The target, a DUF971 domain-containing protein from Ignavibacteriota: MNISPVKINIKDSRYLCINWDDGSESMLQLANLRKSCPCASCVAEKLNKPATYIPLLASAQLTIKDIKMVGNYAIQLVWQDEHDTGIYTFDKLKEGEY

The starting antibody Fv: VH: QVQLQQSDAELVKPGASVKISCKASGYISKSLVLHWAKQKPEQGLEWIGYIYLADGFTKYNEKFKGKATLTADKSSSTAYMQLNSLTSEDSAVYFCKRTYRNHWGQGTTLTVSS VL: DIQMTQSPASLSVSVGETVTITCRASENIEKFLAWYQQKQGKSPQLLVYAASKLADGVPSRFSGSGSGTQYSLKINSLQSEDFGSYYCQHQDDFRFTFGGGTRLEIK

Backbone model:
């Protein structure tokens, strides 16, 4: 792993935007980040749903309360509904894989 | 490793419209954003706007609102720029560019002849 | 709106000389600045990103520096292939703001 964020911000209440130390930028949809939360319970819940399932998410589930660094490889997203168990790696964030 | 291929040069009459394409190929990030820029002969670069291919979100330089319209076809990873009501001031080379890895298309020359 | 003021607009210099091109931003841009080289009829090519980091394959005679509102590109010992146009660019929030450019010509 040889990248890290220089700046992270929320754009138009819809996007997580990251400036990387290699001069690149990433734009990720907050709704997708929440729907694809990588924590164990969110992954397990998603596996128990049919492929046609479309989650209904409240505003507090789509609003970021805080963003915390995790070591030198990831961030933790804290949502307004208190969900905070997702750890999002820099490599996947950079490629928009959430 | 991404390649950006733009459509061929255009010669058009004043008042017409033109649609320039930019196709991304190779490994395509799910967060692909394509920018457009204008360069008149012997002049500098002007940013026109961008489109986020994932959801079609666009942002424009205010100078180009009404002149340029950005669209995309996500399934073919192709962005389009339509330029309307062409005048000689629109004669330029138009570039597409992605933010990641600083890749530029080869440019599309537009000539608006009187 | 961030404005980028680039100087000089043109230079006539000889091979082997050292050149400095400057770019001034209307506000602090936190080193979110790139430098491009453009040969006539070609797409711009990245030289420097993050104000001072050389892009892959760029010769070490190129260097970028600066912070805040003032940035510079320095070219040591110019080679014949270095003649062309140079642009600074501020890149943040998915917006590109270009400087006016510097045309570097053989004397």
């Amino acid at each position: 792993m040889n990248i890290s964020p220089v700046k992270i911000n929320i754009k138009d209440s819809r996007y997580l935007c990251i400036n990387w130390d290699d001069g690149s930028e990433s734009m990720l949809q907050l709704a997708n980040l929440r729907k694809s939360c990588p924590c164990a319970s969110c992954v397990a819940e998603k596996l128990n749903k049919p492929a046609t399932y479309i989650p209904l998410l409240a505003s507090a589930q789509l609003t970021i309360k805080d963003i915390k660094m995790v070591g030198n490889y990831a961030i933790q997203l804290v949502w307004q509904d208190e969900h905070d168990t997702g750890i999002y790696t820099f490599d996947k964030l950079k490629e928009g894989e959430y | 490793q991404v390649q950006l291929q733009q459509s061929d040069a255009e010669l058009v009459k004043p008042g017409a419209s033109v649609k320039i394409s930019c196709k991304a190929s190779g490994y395509i990030s799910k967060s692909l954003v394509l920018h457009w820029a204008k360069q008149k002969p012997e002049q500098g670069l002007e940013w026109i706007g961008y489109i986020y291919l994932a959801d079609g979100f666009t942002k424009y330089n205010e100078k180009f609102k009404g002149k340029a319209t950005l669209t995309a076809d996500k399934s073919s990873s192709t962005a389009y720029m339509q330029l309307n009501s062409l005048t000689s001031e629109d004669s330029a080379v138009y570039f597409c560019k992605r933010t990641y890895r600083n890749h530029w298309g080869q440019g599309t020359t537009l000539t608006v002849s009187s | 709106d961030i404005q980028m003021t680039q100087s000089p607009a043109s230079l006539s210099v000889s091979v082997g000389e050292t050149v400095t091109i400057t770019c001034r931003a209307s506000e602090n841009i936190e080193k979110f600045l790139a430098w491009y080289q453009q040969k006539q009829g070609k797409s711009p090519q990245l030289l420097v990103y993050a104000a001072s980091k050389l892009a892959d394959g760029v010769p070490s005679r190129f260097s970028g520096s600066g912070s805040g509102t003032q940035y510079s590109l320095k070219i040591n010992s110019l080679q014949s292939e270095d003649f062309g146009s140079y642009y600074c660019q501020h890149q943040d929030d998915f917006r590109f703001t270009f400087g006016g450019g510097t045309r570097l010509e053989i004397k």

Antibody residues carry H: or L: for the heavy or light chain and are numbered sequentially along each; target residues have no prefix. All structures and effects on binding were computed, and none was tested experimentally.

The site centred on the target strand from Gly23 to Gln29. L:Phe94 lay against Cys17, Glu25, Ser26 and Met27, while L:Asp92 and L:Asp93 formed salt bridges with Lys7 and Lys11, respectively. CDR-H2 covered Tyr15 and Met27, and CDR-H1 and CDR-H3 reached the stretch from Lys94 to Glu97. Each design was compared with the best so far, called the working design.

## Design 1

H:T99S/L:F32L was predicted to weaken binding. In CDR-L1, L:Phe32 had rested against Val6, Lys7 and Asn19, whereas leucine only grazed Val6 and Asn19. Position H:99 in CDR-H3 made marginal contact either way, so losing the broad aromatic face was the likelier cause.

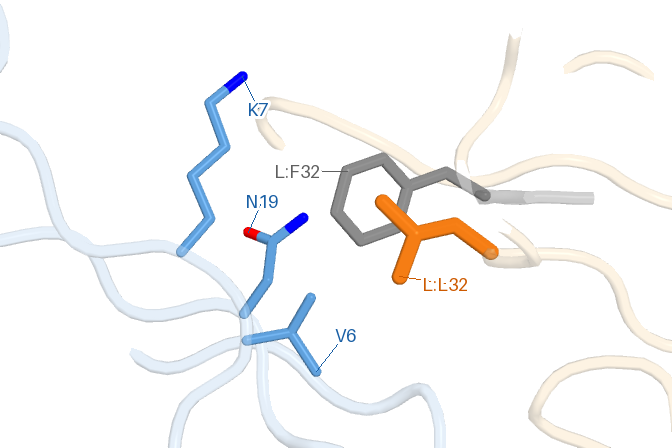
L:F32L beside Val6, Lys7 and Asn19, with the old side chain gray, the new one orange and target residues blue. Throughout, dashed lines are the polar contacts of just the one model drawn; a bond that most other predictions lack is treated as absent in the text.

## Design 2

With H:F57Y/L:F94G, the modelled interface deteriorated sharply. No reliable pose emerged, so the new contacts were unknown. Tyrosine merely added a hydroxyl to the CDR-H2 ring beside Tyr15, but glycine removed the CDR-L3 ring covering the central strand and allowed more backbone flexibility, probably the greater disturbance.

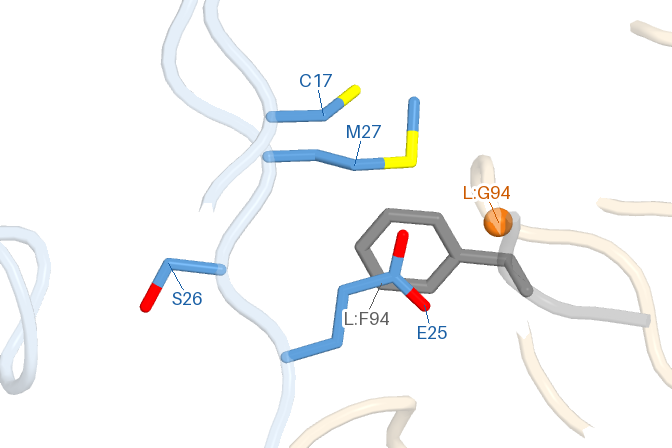
L:F94G with Cys17, Glu25, Ser26 and Met27.

## Design 3

Predicted affinity decreased greatly with L:D93E/L:F94L, and the antibody again could not be placed with confidence. Leucine is hydrophobic but may not reproduce the fit of a flat ring. Glutamate kept the charge that had paired with Lys11, though its extra length could also have interfered.

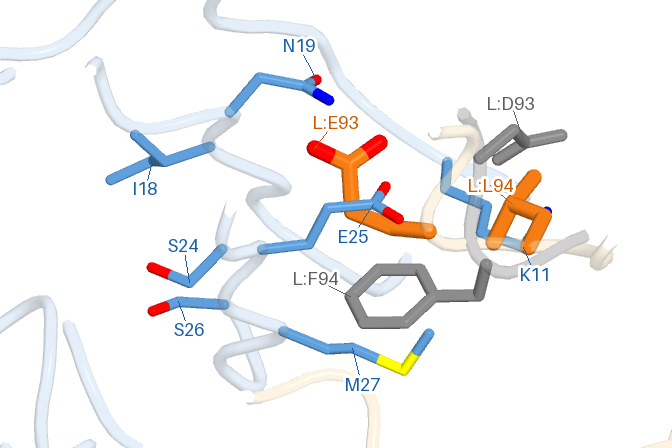
L:D93E/L:F94L laid onto the earlier design's pose, near Lys11, Glu25, Ser26 and Met27.

## Design 4

H:Y27E/L:Y49P left predicted binding essentially unchanged and was not adopted. In CDR-H1, glutamate gave up the tyrosine's contacts with Glu95 and Glu97, while proline at framework position L:49 loosened the contact with Asp22. H:Arg101 gained a hydrogen bond to the Gly23 backbone. Either both tyrosines contributed little, or this gain offset their loss.

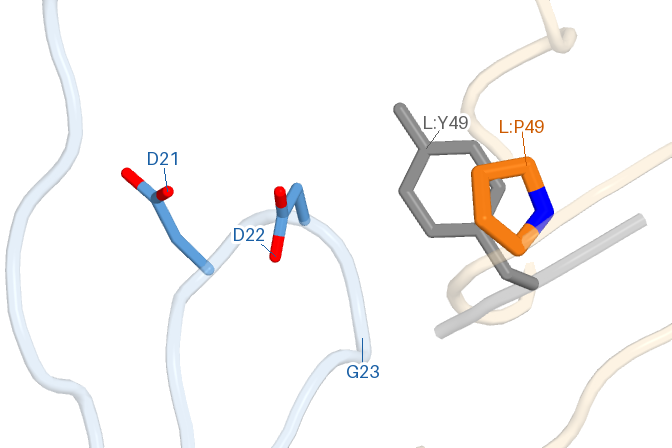
L:Y49P beside Asp21, Asp22 and Gly23.

## Design 5

H:Y52L/L:D92Y was predicted to be damaging. In CDR-H2, leucine stayed against Tyr15 but lost the tyrosine's contacts with Met27 and Gln29, including a hydrogen bond to the Met27 backbone. L:Tyr92 offered only a hydrogen bond to Lys7, where aspartate had formed a salt bridge and also bonded to Asn19. Either swap could have carried the cost.

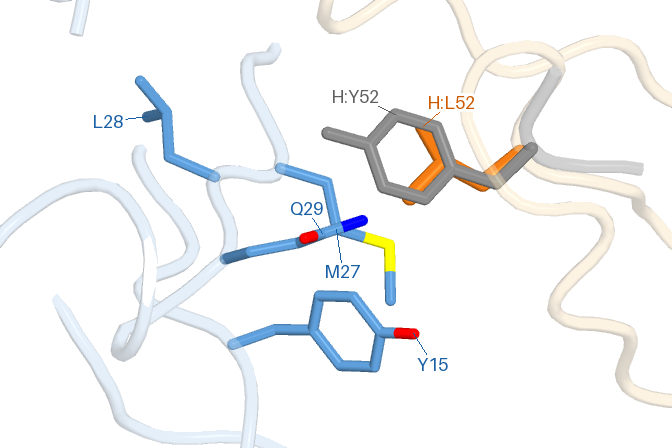
H:Y52L among Tyr15, Met27, Leu28 and Gln29.

## Design 6

Predicted binding was severely reduced by L:D93E/L:F94R. Without a dependable pose, the reason could only be inferred. Arginine brought a flexible, charged group to a position facing the largely nonpolar Cys17 and Met27, and lengthening L:Asp93 may have strained its pairing with Lys11.

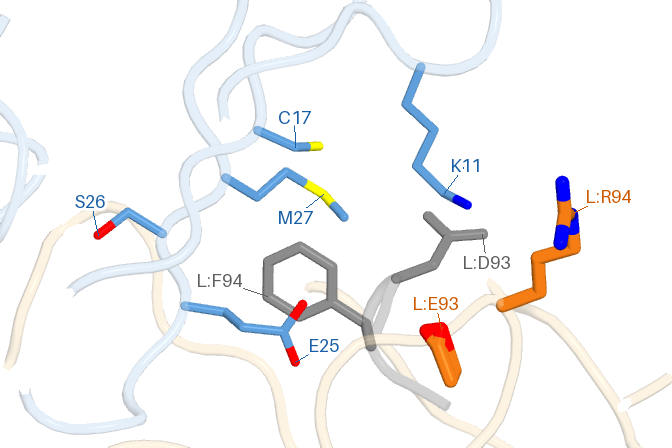
L:D93E/L:F94R with Lys11, Cys17, Glu25 and Met27.

## Design 7

H:F57Y/H:R101L was predicted to strengthen binding, and both swaps entered the working design. H:Tyr57 kept its ring against Tyr15 and added a hydrogen bond to Asp12. In CDR-H3, H:Leu101 settled against Gly23, where arginine had made no stable contact; glycine lacks a side chain and so permits a close approach. Both gains were plausible contributors, and neither was tested alone.

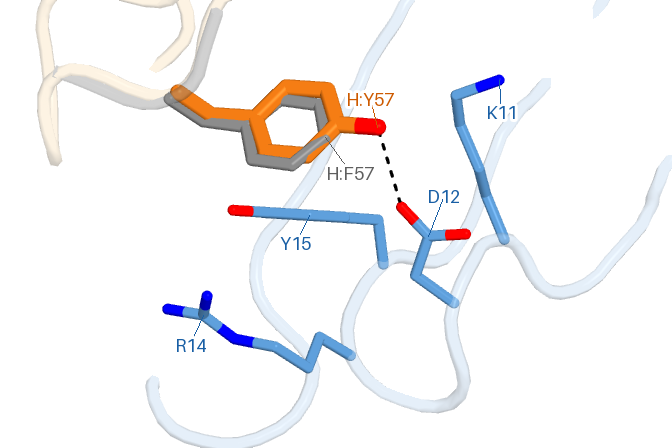
H:F57Y near Lys11, Asp12, Arg14 and Tyr15.

## Design 8

H:Y52L/H:T99S was predicted to be tolerated, without a gain, and was not kept. Leucine retained contact with Tyr15 and Met27 but could not hydrogen-bond to the Met27 backbone. Serine only skimmed Glu25, whose backbone H:Thr99 had bonded to in the working design. New CDR-H1 contacts with Gly96 and Tyr98 may have compensated.

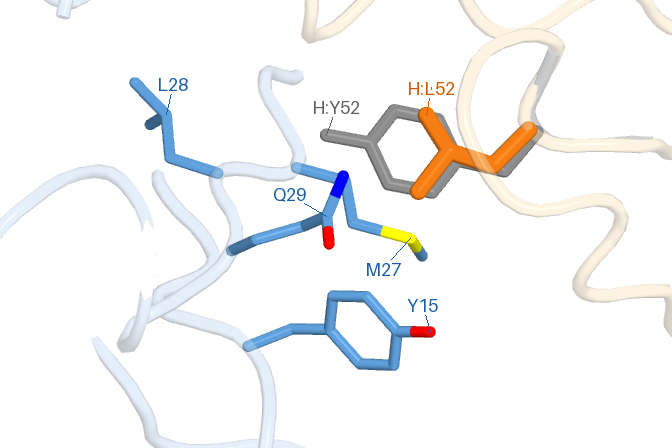
H:Y52L facing Tyr15, Met27 and Gln29.

## Design 9

L:D93E/L:F94W was predicted to weaken binding greatly, and it yielded no trustworthy pose. Tryptophan preserved aromatic character, but its larger ring may not have fitted over Cys17 and Met27. Because L:D93E also accompanied the leucine and arginine swaps, a disturbed pairing with Lys11 remained another explanation.

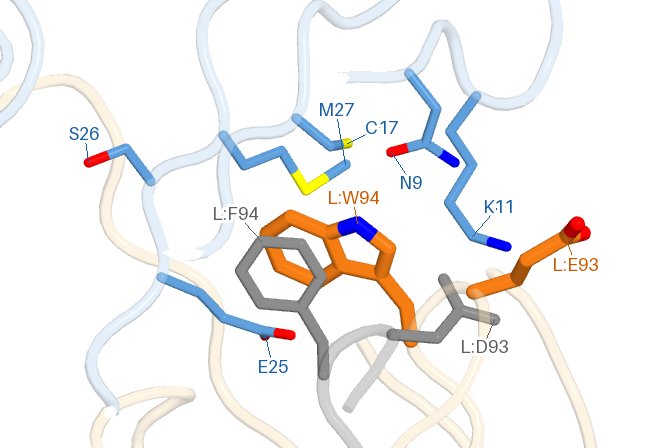
L:D93E/L:F94W with Asn9, Lys11, Cys17 and Glu25 to Met27.

## Design 10

The modelled interface deteriorated with H:Y52N/H:Y100R. Small, polar H:Asn52 scarcely reached Met27 and lost Tyr15, which both tyrosine and leucine had covered. In CDR-H3, H:Arg100 gained a salt bridge with Glu95 but put positive charge near Lys94, whose backbone the tyrosine had hydrogen-bonded. Lost packing and repulsion may together have outweighed the new ion pair.

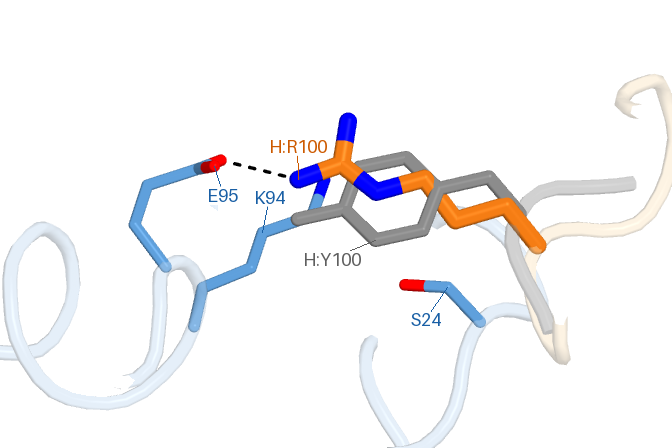
H:Y100R beside Ser24, Lys94 and Glu95.

## Design 11

H:T99Y/L:A50N brought a large decrease in predicted affinity. H:Tyr99 spread over Gly23 to Glu25 and hydrogen-bonded to Asn19, while L:Asn50 in CDR-L2 turned a faint contact with Asp21 into a bond to its backbone. However, threonine's bond to the Glu25 backbone vanished, H:Leu101 left Gly23, and H:Tyr100 lost contacts with Lys94 and Glu95. The bulky new ring may have gained its contacts by displacing its neighbours.

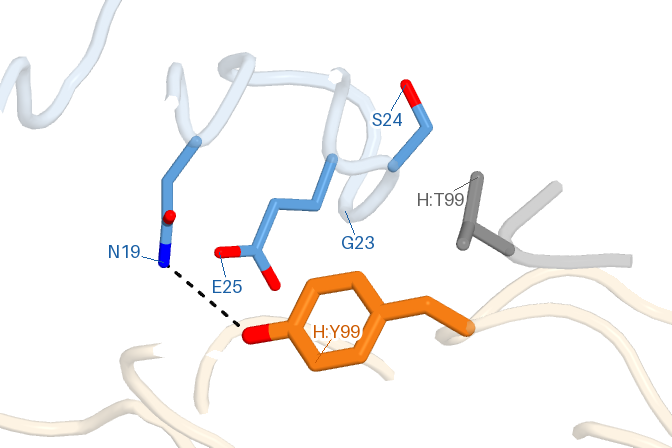
H:T99Y with Asn19, Gly23, Ser24 and Glu25.

## Design 12

H:Y57E/L:D92V reduced predicted binding. H:Glu57 formed a salt bridge with Arg14 but placed negative charge beside Asp12, the tyrosine's hydrogen-bond partner. L:Val92 removed a like-charge approach to Glu25 at the price of the bonds to Lys7 and Asn19, and the neighbouring L:Asp93 lost its salt bridge with Lys11. Each swap's electrostatic benefit thus came with a likely penalty.

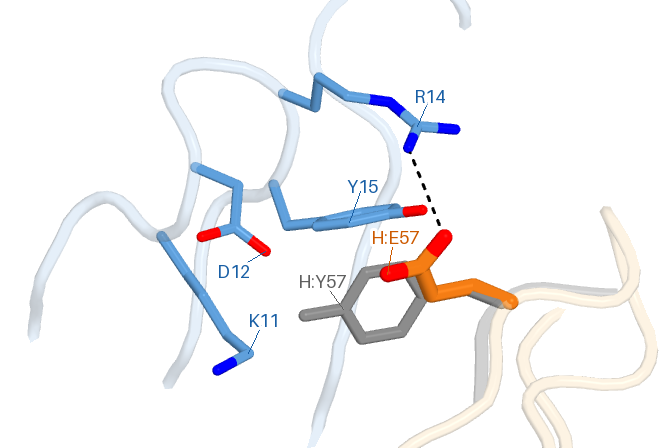
H:Y57E near Lys11, Asp12, Arg14 and Tyr15.

## Design 13

Predicted affinity held about level with H:S29E/H:Y57V, so the working design stood. In CDR-H1, H:Glu29 lay against Glu95 without serine's bond to its backbone. H:Val57 lost the Asp12 bond and only brushed Tyr15. The contacts did not explain why this cost so little, but the result suggested that a ring at H:57 was dispensable.

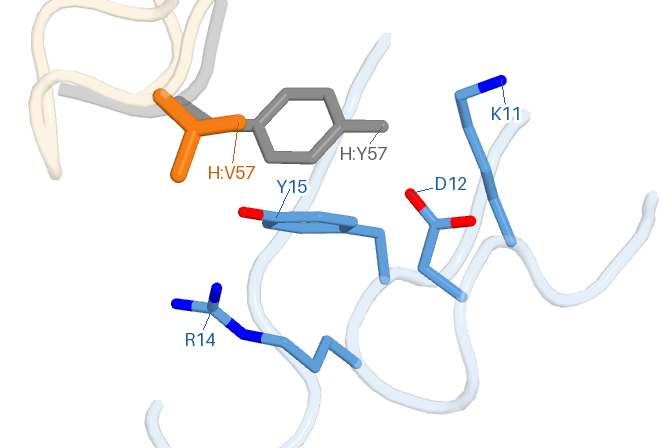
H:Y57V beside Asp12, Arg14 and Tyr15.

## Design 14

With H:Y52L/H:Y100Q, the modelled interface improved, and both swaps were carried forward. Leucine kept contact with Tyr15 and Met27, while glutamine gave up the tyrosine's hydrogen bonds to Lys94 and Glu95 and hardly met the target. Elsewhere, H:Tyr57 reached Met27, H:Lys30 met Tyr98, and L:Gln91 bonded to the Gly23 backbone. Since the swapped residues themselves lost contacts, the benefit may have come from their neighbours settling differently.

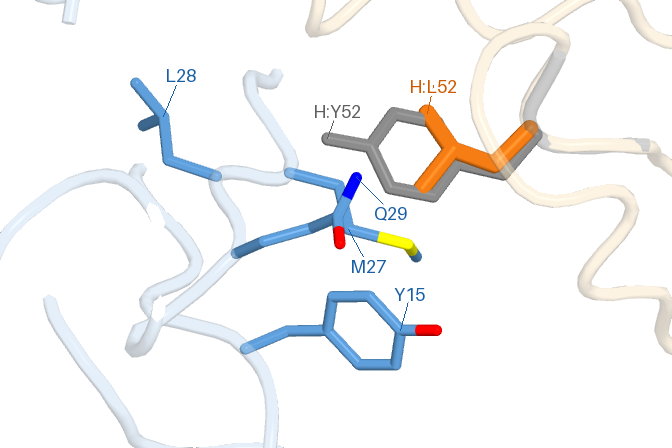
H:Y52L with Tyr15, Met27, Leu28 and Gln29.

## Design 15

On the new working design, H:T99S/L:F32L was predicted to be highly damaging. Serine preserved threonine's contacts with Glu25, but leucine nearly lost the ring's contact with Val6, and H:Lys30 left Tyr98. As in design 1, this pointed toward L:F32L, although such modest changes did not fully explain the size of the drop.

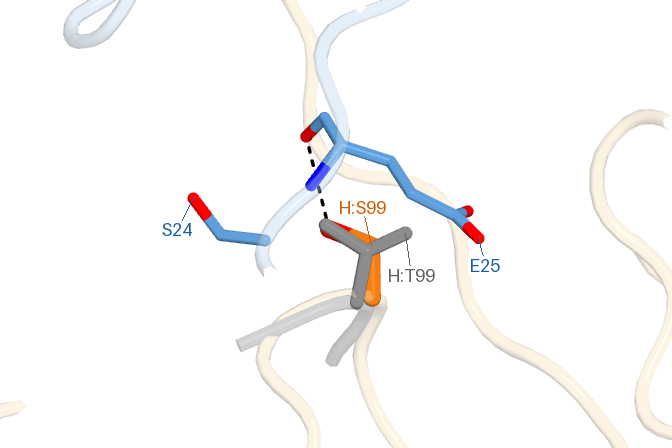
H:T99S beside Ser24 and Glu25.

## The resulting antibody

The best design overall: VH: QVQLQQSDAELVKPGASVKISCKASGYISKSLVLHWAKQKPEQGLEWIGYILLADGYTKYNEKFKGKATLTADKSSSTAYMQLNSLTSEDSAVYFCKRTQLNHWGQGTTLTVSS VL: DIQMTQSPASLSVSVGETVTITCRASENIEKFLAWYQQKQGKSPQLLVYAASKLADGVPSRFSGSGSGTQYSLKINSLQSEDFGSYYCQHQDDFRFTFGGGTRLEIK

It carried H:Y52L/H:F57Y/H:Y100Q/H:R101L, from designs 7 and 14. Predicted binding was greatly improved over the start, with moderate confidence in the modelled interface.

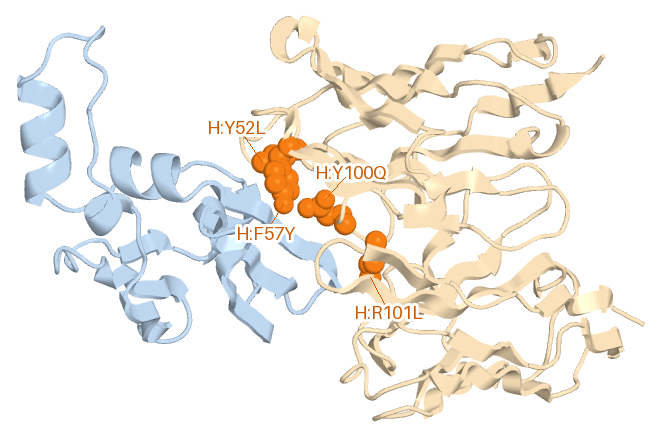
The final complex, with the target pale blue, the antibody pale orange and the side chains that differ from the start as orange spheres.

Against this target, the predictions favored preserving the light-chain contacts: phenylalanine at L:94 over Cys17 and Glu25 to Met27, an aromatic ring at L:32 against Val6, and aspartates at L:92 and L:93 facing Lys7 and Lys11. Because swaps always came in pairs, these single-position preferences remained inferences.

On the heavy chain, they favored a hydrophobic side chain at H:52 against Tyr15 and Met27, and a small hydroxyl-bearing one at H:99 beside the Glu25 backbone. Tyrosine at H:57 with leucine at H:101 did well, as did neutral glutamine at H:100 with leucine at H:52. H:Asp55, never varied, supplied a salt bridge to Arg14, while H:27, H:29 and L:49 appeared permissive. The predictions argued against replacing L:Phe94, adding bulk at H:99, or introducing a charge where opposite target charges sit together, as at Asp12 and Arg14 or Lys94 and Glu95.